# Side-chain substitutions in a minibinder designed against a VOC family protein

The target is a vicinal oxygen chelate (VOC) family protein from Actinomycetes, and the sequence used here may be a single domain of it.

Target sequence: MRLYVPDADAVHRRAVEAGGTSVTKVTHLFFGDRVGRVRDPFGNLYWIQTHIEDVSEEELERRLADPEFVKAMEYVQSADFFPGRER

The binding site combines a helix, a patch of β-sheet and the adjoining loops. The designed partner is a minibinder of 69 residues in three helices.

Starting design: PPLTKESVDRAKRFLEVLRDQVEDPRAIAEIFRRAFRTAIFLLEQTEDPEVRRRVIELRFFIQRFIKRD

Structure prediction before any mutation:
């Protein structure tokens, strides 16, 4: 479930303090939002999101080619568990 | 994690955080509808009377909020 809040960093922190579980830390994504995932004590998943900046079409294209933004997007979309994969 | 009195109490506090911070009333209503379905499911999955009582109390809390929408 996607939730728009005034301060995703504060909400994510407070939700975890209240008994939720962090699935992904709040991360700045290529489209100008900060996004984190929390799971409530029942296992429901929430996307916590705040709009930080407006991003031009030109900058979006540049960011989509930027490895750091690609990694950030992969992180935020990652599975909330990794079944035993070792390095 | 296992369903306990403490985990039900944490779920209520978690819902209160989201209610206070989420701006969109339709999103708030959807959060609470999902929590209501979860509470019904948990009552079907537990036989511990103390846990059941806490889930019933949580369900009443959720239901009153949904009706206010």
């Amino acid at each position: 479930m996607r939730l728009y809040v005034p301060d995703a960093d504060a909400v994510h922190r407070r939700a975890v303090e209240a008994g939720g579980t962090s699935v992904t830390k709040v991360t700045h994504l290529f489209f100008g939002d900060r996004v984190g995932r929390v799971r409530d004590p029942f296992g429901n998943l929430y996307w916590i999101q705040t709009h930080i900046e407006d991003v031009s079409e030109e900058e979006l294209e540049r960011r989509l080619a930027d490895p750091e933004f690609v990694k950030a997007m992969e992180y935020v979309q990652s599975a909330d568990f990794f079944p035993g994969r070792e390095r | 994690p296992p369903l306990t009195k403490e985990s039900v109490d944490r779920a209520k506090r978690f819902l209160e955080v989201l209610r206070d911070q989420v701006e969109d009333p339709r999103a708030i209503a959807e959060i609470f509808r999902r929590a209501f379905r979860t509470a019904i499911f948990l009552l079907e999955q537990t036989e511990d009377p103390e846990v059941r009582r806490r889930v019933i109390e949580l369900r009443f809390f959720i239901q009153r909020f949904i009706k206010r929408d």

On the target, the helix contributes Val11, Arg14, Ala15 and Ala18. The strands contribute Met1 to Tyr4, Val38 to Asp40, Asn44 to Tyr46 and Ile48, and the loops add Val5, Pro6, Gly19, Gly20, Pro41 and Phe42.

All structures are models, and every effect on binding is a prediction from assessing the modelled interface, with nothing measured. Each variant is made from and compared with the parent, meaning the best design up to that point. All substitutions are in the binder.

## p.Gln63Glu

This substitution is predicted to be tolerated, with no real gain, and the parent is kept. Position 63 lies in helix 3, where neither glutamine nor glutamate makes lasting contact with the target. The added negative charge probably matters little so far from the interface.

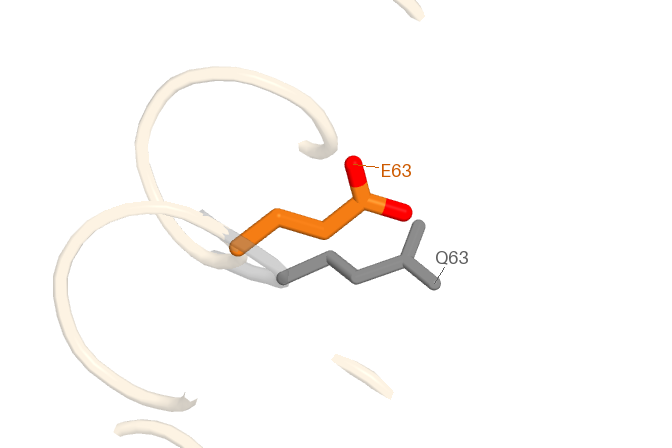
Close-up of p.Gln63Glu, with the old side chain gray and the new one orange; target residues, blue elsewhere, are too distant to be drawn. These views use one predicted model apiece and draw its polar contacts as dashes; the text goes by what most predictions agree on, which may be fewer bonds.

## p.Arg13Asn

The change is predicted to be neutral and is not carried forward. Arg13 in helix 1 only grazes target Ala18, as does the shorter, uncharged asparagine. Such a marginal contact seems to need neither the length nor the charge of arginine.

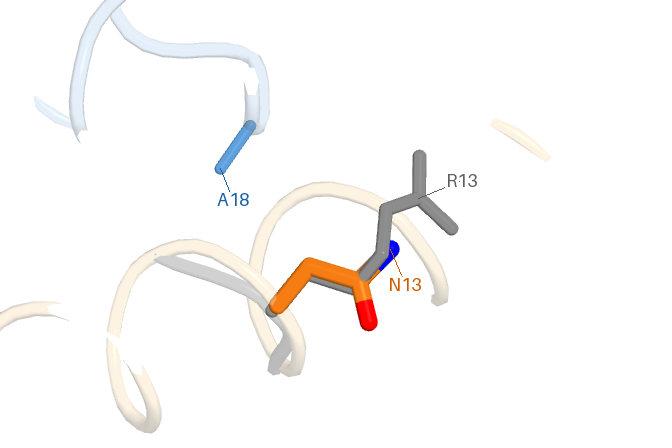
Close-up of p.Arg13Asn with target Ala18.

## p.Val17Glu, p.Leu18Val and p.Glu23Phe

Together these are predicted to be damaging. In the parent, Val17 and Leu18 of helix 1 lie against the target, the first at Arg14 and the second at Leu3 and Tyr46, while Glu23 in the following loop meets target Pro6. The variant cannot be placed on the target reliably, so its contacts are unknown. Glutamate might in principle pair with target Arg14, but any such benefit fails to rescue a combination that also shortens a hydrophobic contact residue.

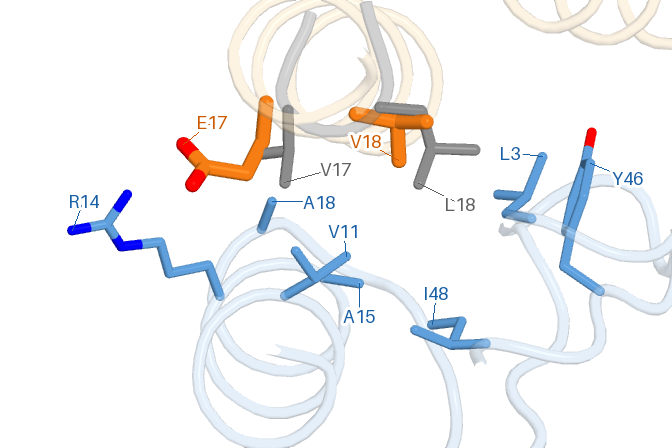
Close-up of p.Val17Glu and p.Leu18Val with target Leu3, Val11, Arg14 and Tyr46.

## p.Leu18Ile and p.Ile31Leu

Although it only exchanges isomers, this pair is predicted to be damaging. Binder Leu18 and Ile31, from helices 1 and 2, both contact target Leu3 and Tyr46, and Ile31 also reaches target Met1. No dependable binding arrangement emerges after the swap. Because size and hydrophobicity are preserved, the result suggests that this patch is sensitive to side-chain branching at one or both positions.

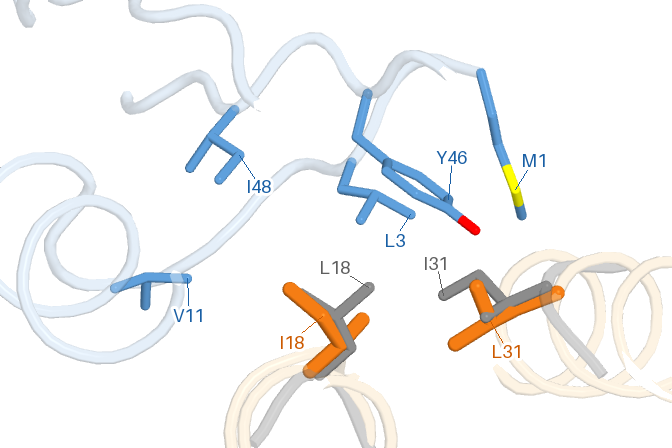
Close-up of p.Leu18Ile and p.Ile31Leu with target Met1, Leu3 and Tyr46.

## p.Arg13Tyr and p.Arg34Ile

This combination is also predicted to be damaging. The parent's Arg13 merely brushes target Ala18, whereas Arg34 in helix 2 rests against target Met1. The variant's placement is uncertain. The earlier tolerance of asparagine at position 13 makes the loss of Arg34 a plausible cause, but the bulky new tyrosine cannot be excluded.

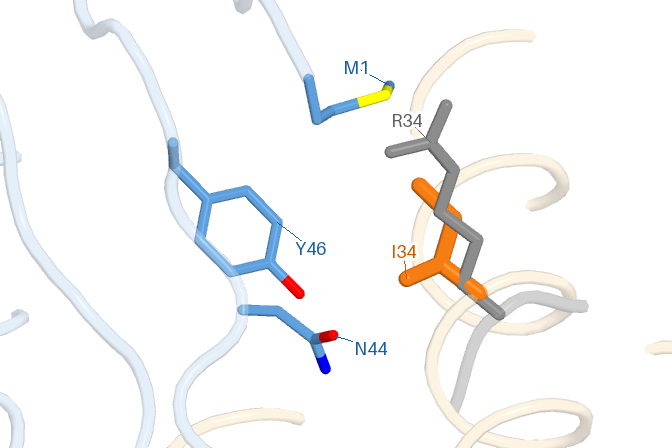
Close-up of p.Arg34Ile with target Met1, Asn44 and Tyr46.

## p.Phe14Arg

On its own, this substitution is predicted to be damaging. Binder Phe14 projects from helix 1 into a pocket formed by target Ala15, Gly20, Val38, Arg39, Asp40, Pro41 and Tyr46. With arginine, the model no longer settles on a convincing complex. A flat, nonpolar ring probably fills this space better than a flexible, charged chain, despite the nearby target Asp40.

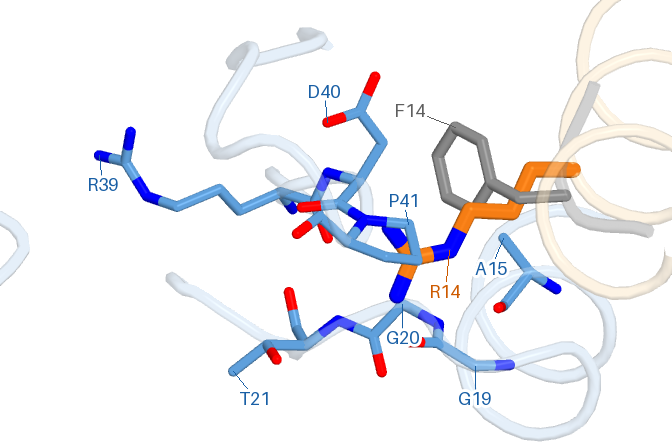
Close-up of p.Phe14Arg, laid onto the parent's pose, with target Ala15, Gly20, Arg39, Asp40 and Pro41.

## p.Val17Tyr, p.Gln21His and p.Glu23Leu

The three changes are predicted to be damaging as a set. Binder Val17 and Gln21 face the target helix at Arg14 and Val11, respectively, and Glu23 touches target Pro6. The variant has no well-defined position on the target. Two new rings may crowd the meeting of the helices, although their effect cannot be separated from that of the loop substitution.

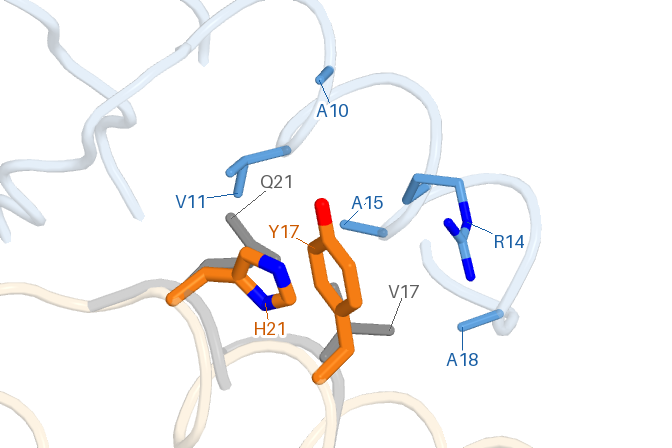
Close-up of p.Val17Tyr and p.Gln21His with target Val11, Arg14, Ala15 and Ala18.

## p.Leu18His, p.Glu30Pro and p.Arg34Val

This variant is predicted to be damaging. It alters Leu18, which covers target Leu3 and Tyr46, along with Glu30 and Arg34, which both adjoin target Met1. The resulting complex is too uncertain to interpret. Each change carries a possible cost: histidine brings polarity to a hydrophobic patch, proline removes a backbone hydrogen-bond donor within helix 2, and valine lacks the reach of arginine.

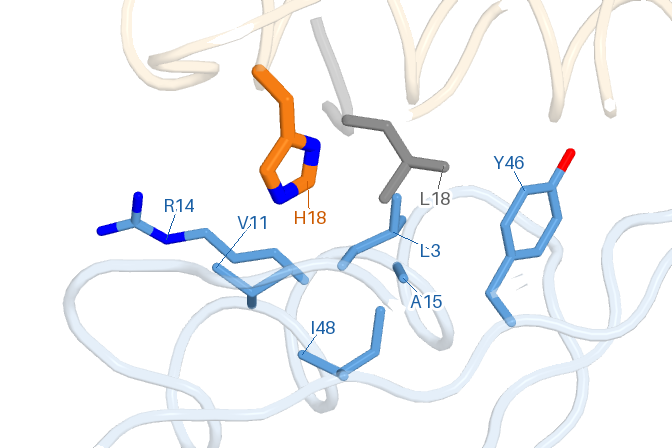
Close-up of p.Leu18His, laid onto the parent's pose, with target Leu3, Val11, Tyr46 and Ile48.

## p.Phe14Lys

Lysine at position 14 is predicted to be damaging. The phenylalanine's contacts, spanning target Ala15, Gly20, Val38 to Pro41 and Tyr46, give way to an unresolved binding mode. As with arginine, the likely difficulty is that the pocket loses its aromatic occupant and is offered a charge that is costly to bury.

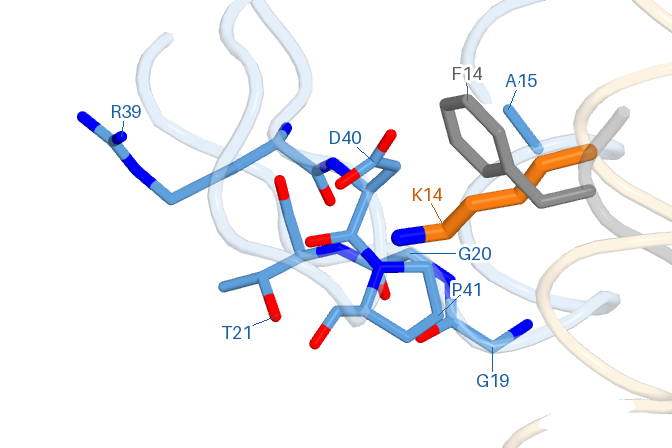
Close-up of p.Phe14Lys, laid onto the parent's pose, with target Ala15, Gly20, Arg39, Asp40 and Pro41.

## p.Leu42Val

The substitution is predicted to be tolerated but offers no improvement, so leucine stays. Binder position 42, in helix 2, contacts target Phe42 with either side chain. The smaller aliphatic group appears sufficient to meet this aromatic ring.

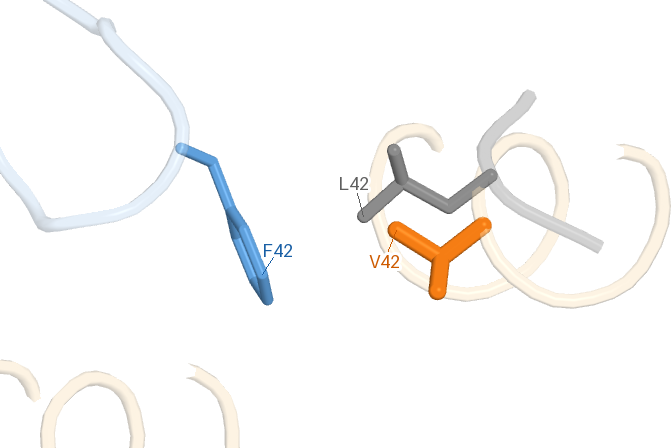
Close-up of p.Leu42Val with target Phe42.

## p.Leu18Tyr

This single change is predicted to be damaging. Leucine fits against target Leu3 and Tyr46, whereas tyrosine yields no trustworthy complex. Its rigid ring and hydroxyl may be too large or too polar for the space. Given the earlier combinations containing valine, isoleucine or histidine, a preference for leucine's particular shape is plausible, although only tyrosine is tested alone.

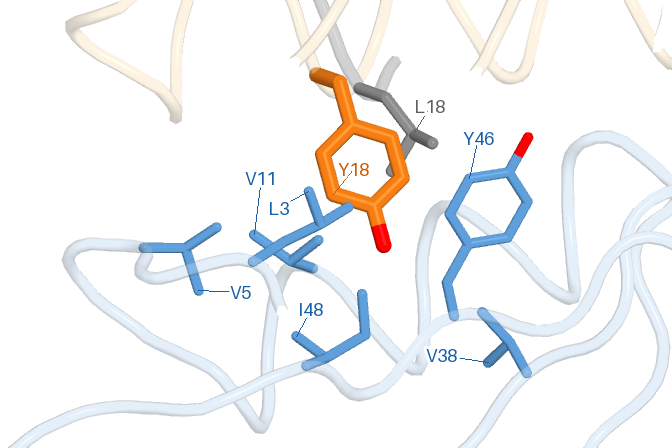
Close-up of p.Leu18Tyr, laid onto the parent's pose, with target Leu3, Val11, Val38 and Tyr46.

## p.Arg10Tyr, p.Glu23Leu and p.Leu58Val

In combination, these substitutions are predicted to be damaging. They affect widely separated contacts: Arg10 in helix 1 with target Gly19, Glu23 with target Pro6, and Leu58 in helix 3 with target Phe42. The variant is not confidently docked, and the parent's contacts do not identify the cause. Every variant so far that makes position 23 hydrophobic fares worse, but always alongside other changes.

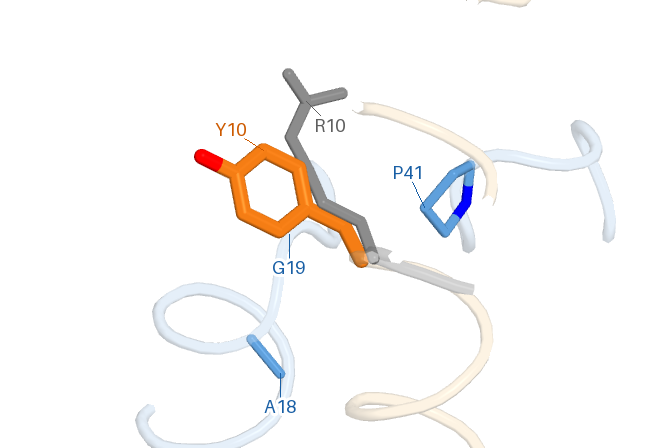
Close-up of p.Arg10Tyr with target Ala18, Gly19 and Pro41.

## p.Ala11Ser and p.Leu58Lys

The pair is predicted to be damaging, and the starting design remains the parent. Binder Ala11 in helix 1 lies against target Pro41 and Phe42, and Leu58 also touches that phenylalanine. No reliable interface is obtained with serine and lysine. A hydroxyl and a positive charge probably suit these nonpolar target rings poorly, though either substitution could dominate.

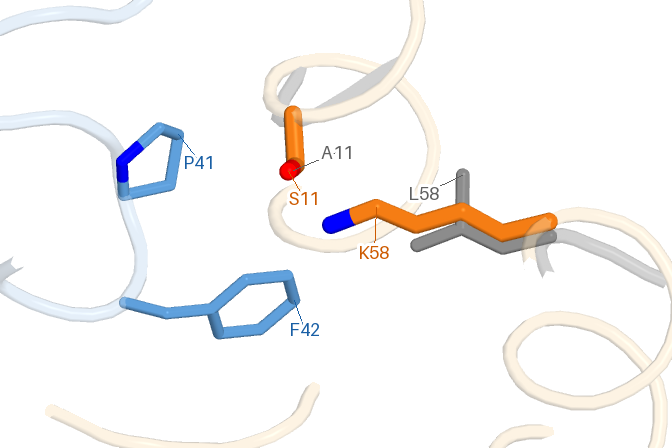
Close-up of p.Ala11Ser and p.Leu58Lys with target Pro41 and Phe42.

## p.Ile31Val

This substitution is predicted to be strongly advantageous, and the variant becomes the parent. Valine retains the isoleucine's contacts with target Met1, Leu3 and Tyr46, so the differences appear elsewhere. Binder Glu23 gains a backbone-to-backbone hydrogen bond with target Tyr4 and comes to lie against target Tyr4 and Val5. Binder Leu18 meanwhile loses contact with target Tyr46.

Valine keeps isoleucine's β-branching but is one carbon smaller. Removing that bulk may let the binder settle so that its loop reaches the edge of the target strand. This reading fits the earlier variant containing Leu31, which offers no reduction in size, although that variant also alters position 18.

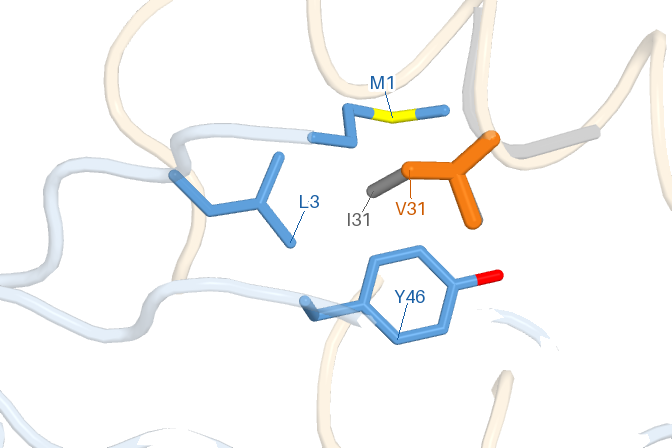
Close-up of p.Ile31Val with target Met1, Leu3 and Tyr46.

## p.Phe14Lys with Val31 present

In the new parent, this substitution is predicted to be strongly damaging. Phe14 still occupies the pocket between target Ala15, Gly20, Val38 to Pro41 and Tyr46, and lysine again leaves the binder without a credible placement. The improvement from Val31 apparently cannot compensate for losing the ring.

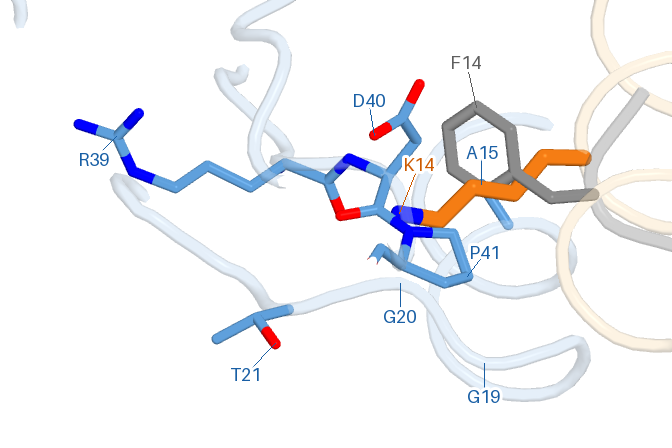
Close-up of p.Phe14Lys, laid onto the parent's pose, with target Ala15, Gly20, Arg39, Asp40 and Pro41.

## p.Gln21Leu and p.Leu42Met

These two changes are predicted to be damaging, and neither is retained. Leucine at position 21 keeps the glutamine's contact with target Val11 and adds target Arg14, while binder Met42 still meets target Phe42. However, binder Val22 loses target Leu3, and Glu23 loses both its hydrogen bond and its packing with target Tyr4.

The disturbed loop probably outweighs the added contact. Position 21 is the likelier source because it directly precedes the loop, but neither substitution is tested separately.

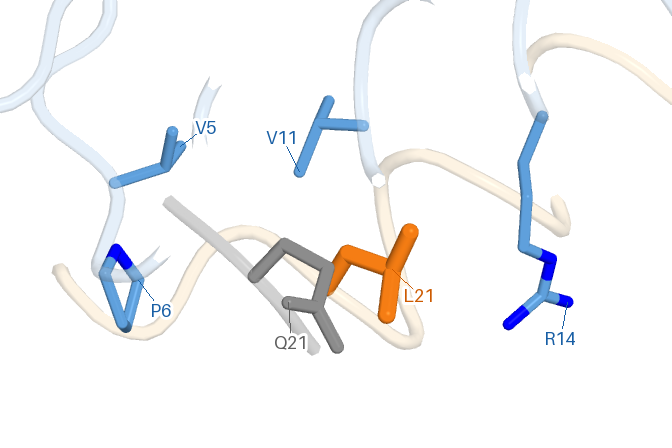
Close-up of p.Gln21Leu with target Val5, Pro6, Val11 and Arg14.

## p.Phe14His, p.Val22Ile and p.Arg34Tyr

This set is predicted to be strongly damaging. In the parent, Phe14 fills its pocket, Val22 in the loop touches target Leu3, and Arg34 lies by target Met1. The variant's binding geometry cannot be established. Histidine is aromatic but smaller and more polar than phenylalanine, so a poorer pocket fit would agree with the arginine and lysine results. The added bulk at positions 22 and 34 may also contribute.

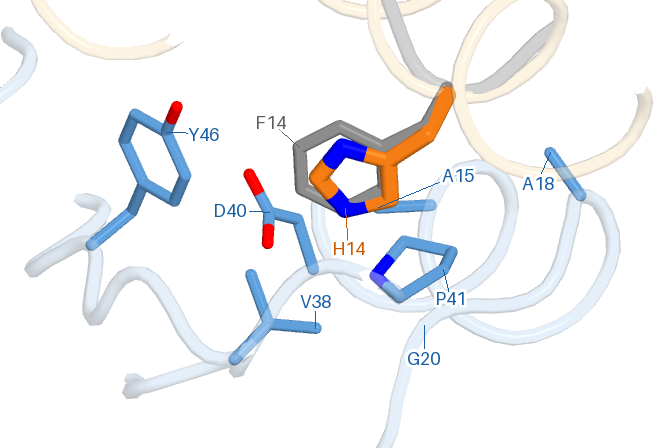
Close-up of p.Phe14His with target Ala15, Gly20, Val38, Asp40, Pro41 and Tyr46.

## p.Ser7Thr and p.Arg10Gln

The pair is predicted to be advantageous, and both join Val31 in the parent. In helix 1, Ser7 only skims target Pro41, whereas threonine makes a firmer contact with it. Glutamine at position 10 preserves the contacts that arginine makes in this parent, with target Gly19 and Pro41. Threonine's extra methyl group plausibly complements the proline ring, but removal of the arginine's charge could also help, and the credit cannot be divided.

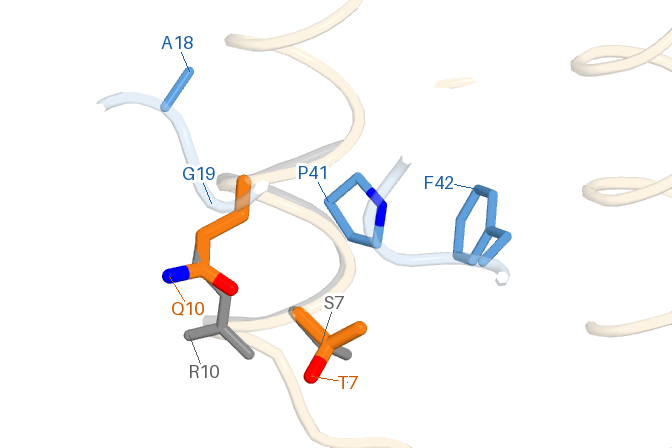
Close-up of p.Arg10Gln and p.Ser7Thr with target Ala18, Gly19, Pro41 and Phe42.

## p.Pro1Asn, p.Lys5Val and p.Ala11Tyr

These substitutions are predicted to be advantageous, and all three are carried forward. At the binder's N-terminus, Pro1 has no persistent target contact, but asparagine lies against target Pro41 and hydrogen-bonds to its backbone. Tyr11 keeps the alanine's contacts with target Pro41 and Phe42 and extends to target Asp40. Position 5, in helix 1, stays clear of the target as either lysine or valine.

The surrounding interface also shifts. Binder Leu3 gains target Phe42 and Leu18 regains target Tyr46, while Thr7 and Gln10 lose target Pro41 and Leu58 loses target Phe42. Broader coverage of the target loop by tyrosine and the new hydrogen bond are both reasonable explanations, though neither is isolated.

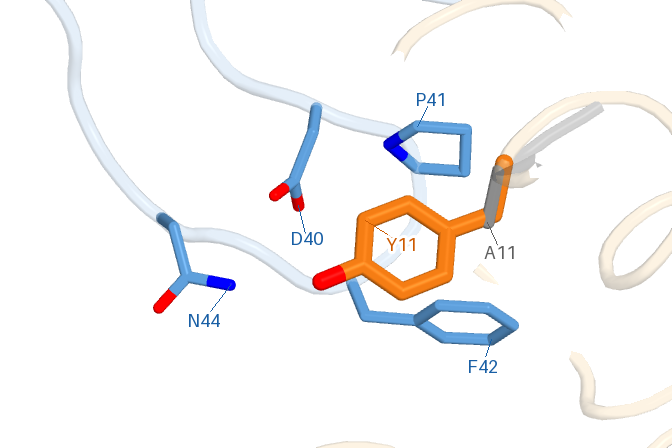
Close-up of p.Ala11Tyr with target Asp40, Pro41, Phe42 and Asn44.

## The resulting design

The best design overall carries p.Pro1Asn, p.Lys5Val, p.Ser7Thr, p.Arg10Gln, p.Ala11Tyr and p.Ile31Val. It is predicted to be far better than the starting design, and its interface is modelled with confidence.

Final design: NPLTVETVDQYKRFLEVLRDQVEDPRAIAEVFRRAFRTAIFLLEQTEDPEVRRRVIELRFFIQRFIKRD

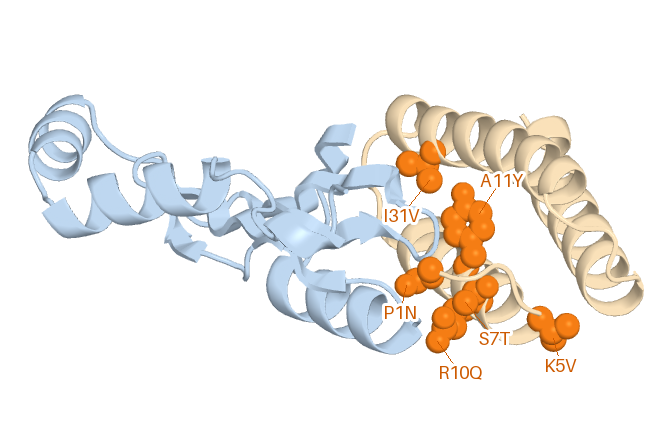
The whole final complex, with the target pale blue, the binder pale orange and side chains that differ from the start as orange spheres.

## What the predictions favor for this target

The predictions favor phenylalanine at binder position 14, in the pocket bounded by target Ala15, Gly20, Val38 to Pro41 and Tyr46. Beside it, the hydrophobic patch at target Leu3 and Tyr46 is best served by leucine at position 18 and the compact valine at position 31, the only substitution predicted to help on its own. The binder loop should remain close to the target strand, with Val22 against target Leu3 and the backbone of residue 23 bonded to target Tyr4.

At the target's Pro41–Phe42 loop, the favored arrangement has tyrosine at binder position 11 and a hydrogen-bonding asparagine at position 1, with Thr7 and Gln10 nearby. Each of these is supported only as part of a group. Binder Leu3, Thr7, Thr38 and Leu42 surround target Phe42, and valine is also accepted at position 42. Binder Val17 and Gln21 line the target helix, and Arg34 meets target Met1 and Asn44. Positions 13 and 63 accept the polar replacements tried, without benefit.

The predictions argue most directly against a positive charge at position 14 and tyrosine at position 18. More tentatively, they disfavor hydrophobic residues at position 23, replacing Arg34, pairing Ser11 with Lys58 beside target Phe42, and any added contact that costs the backbone hydrogen bond to target Tyr4.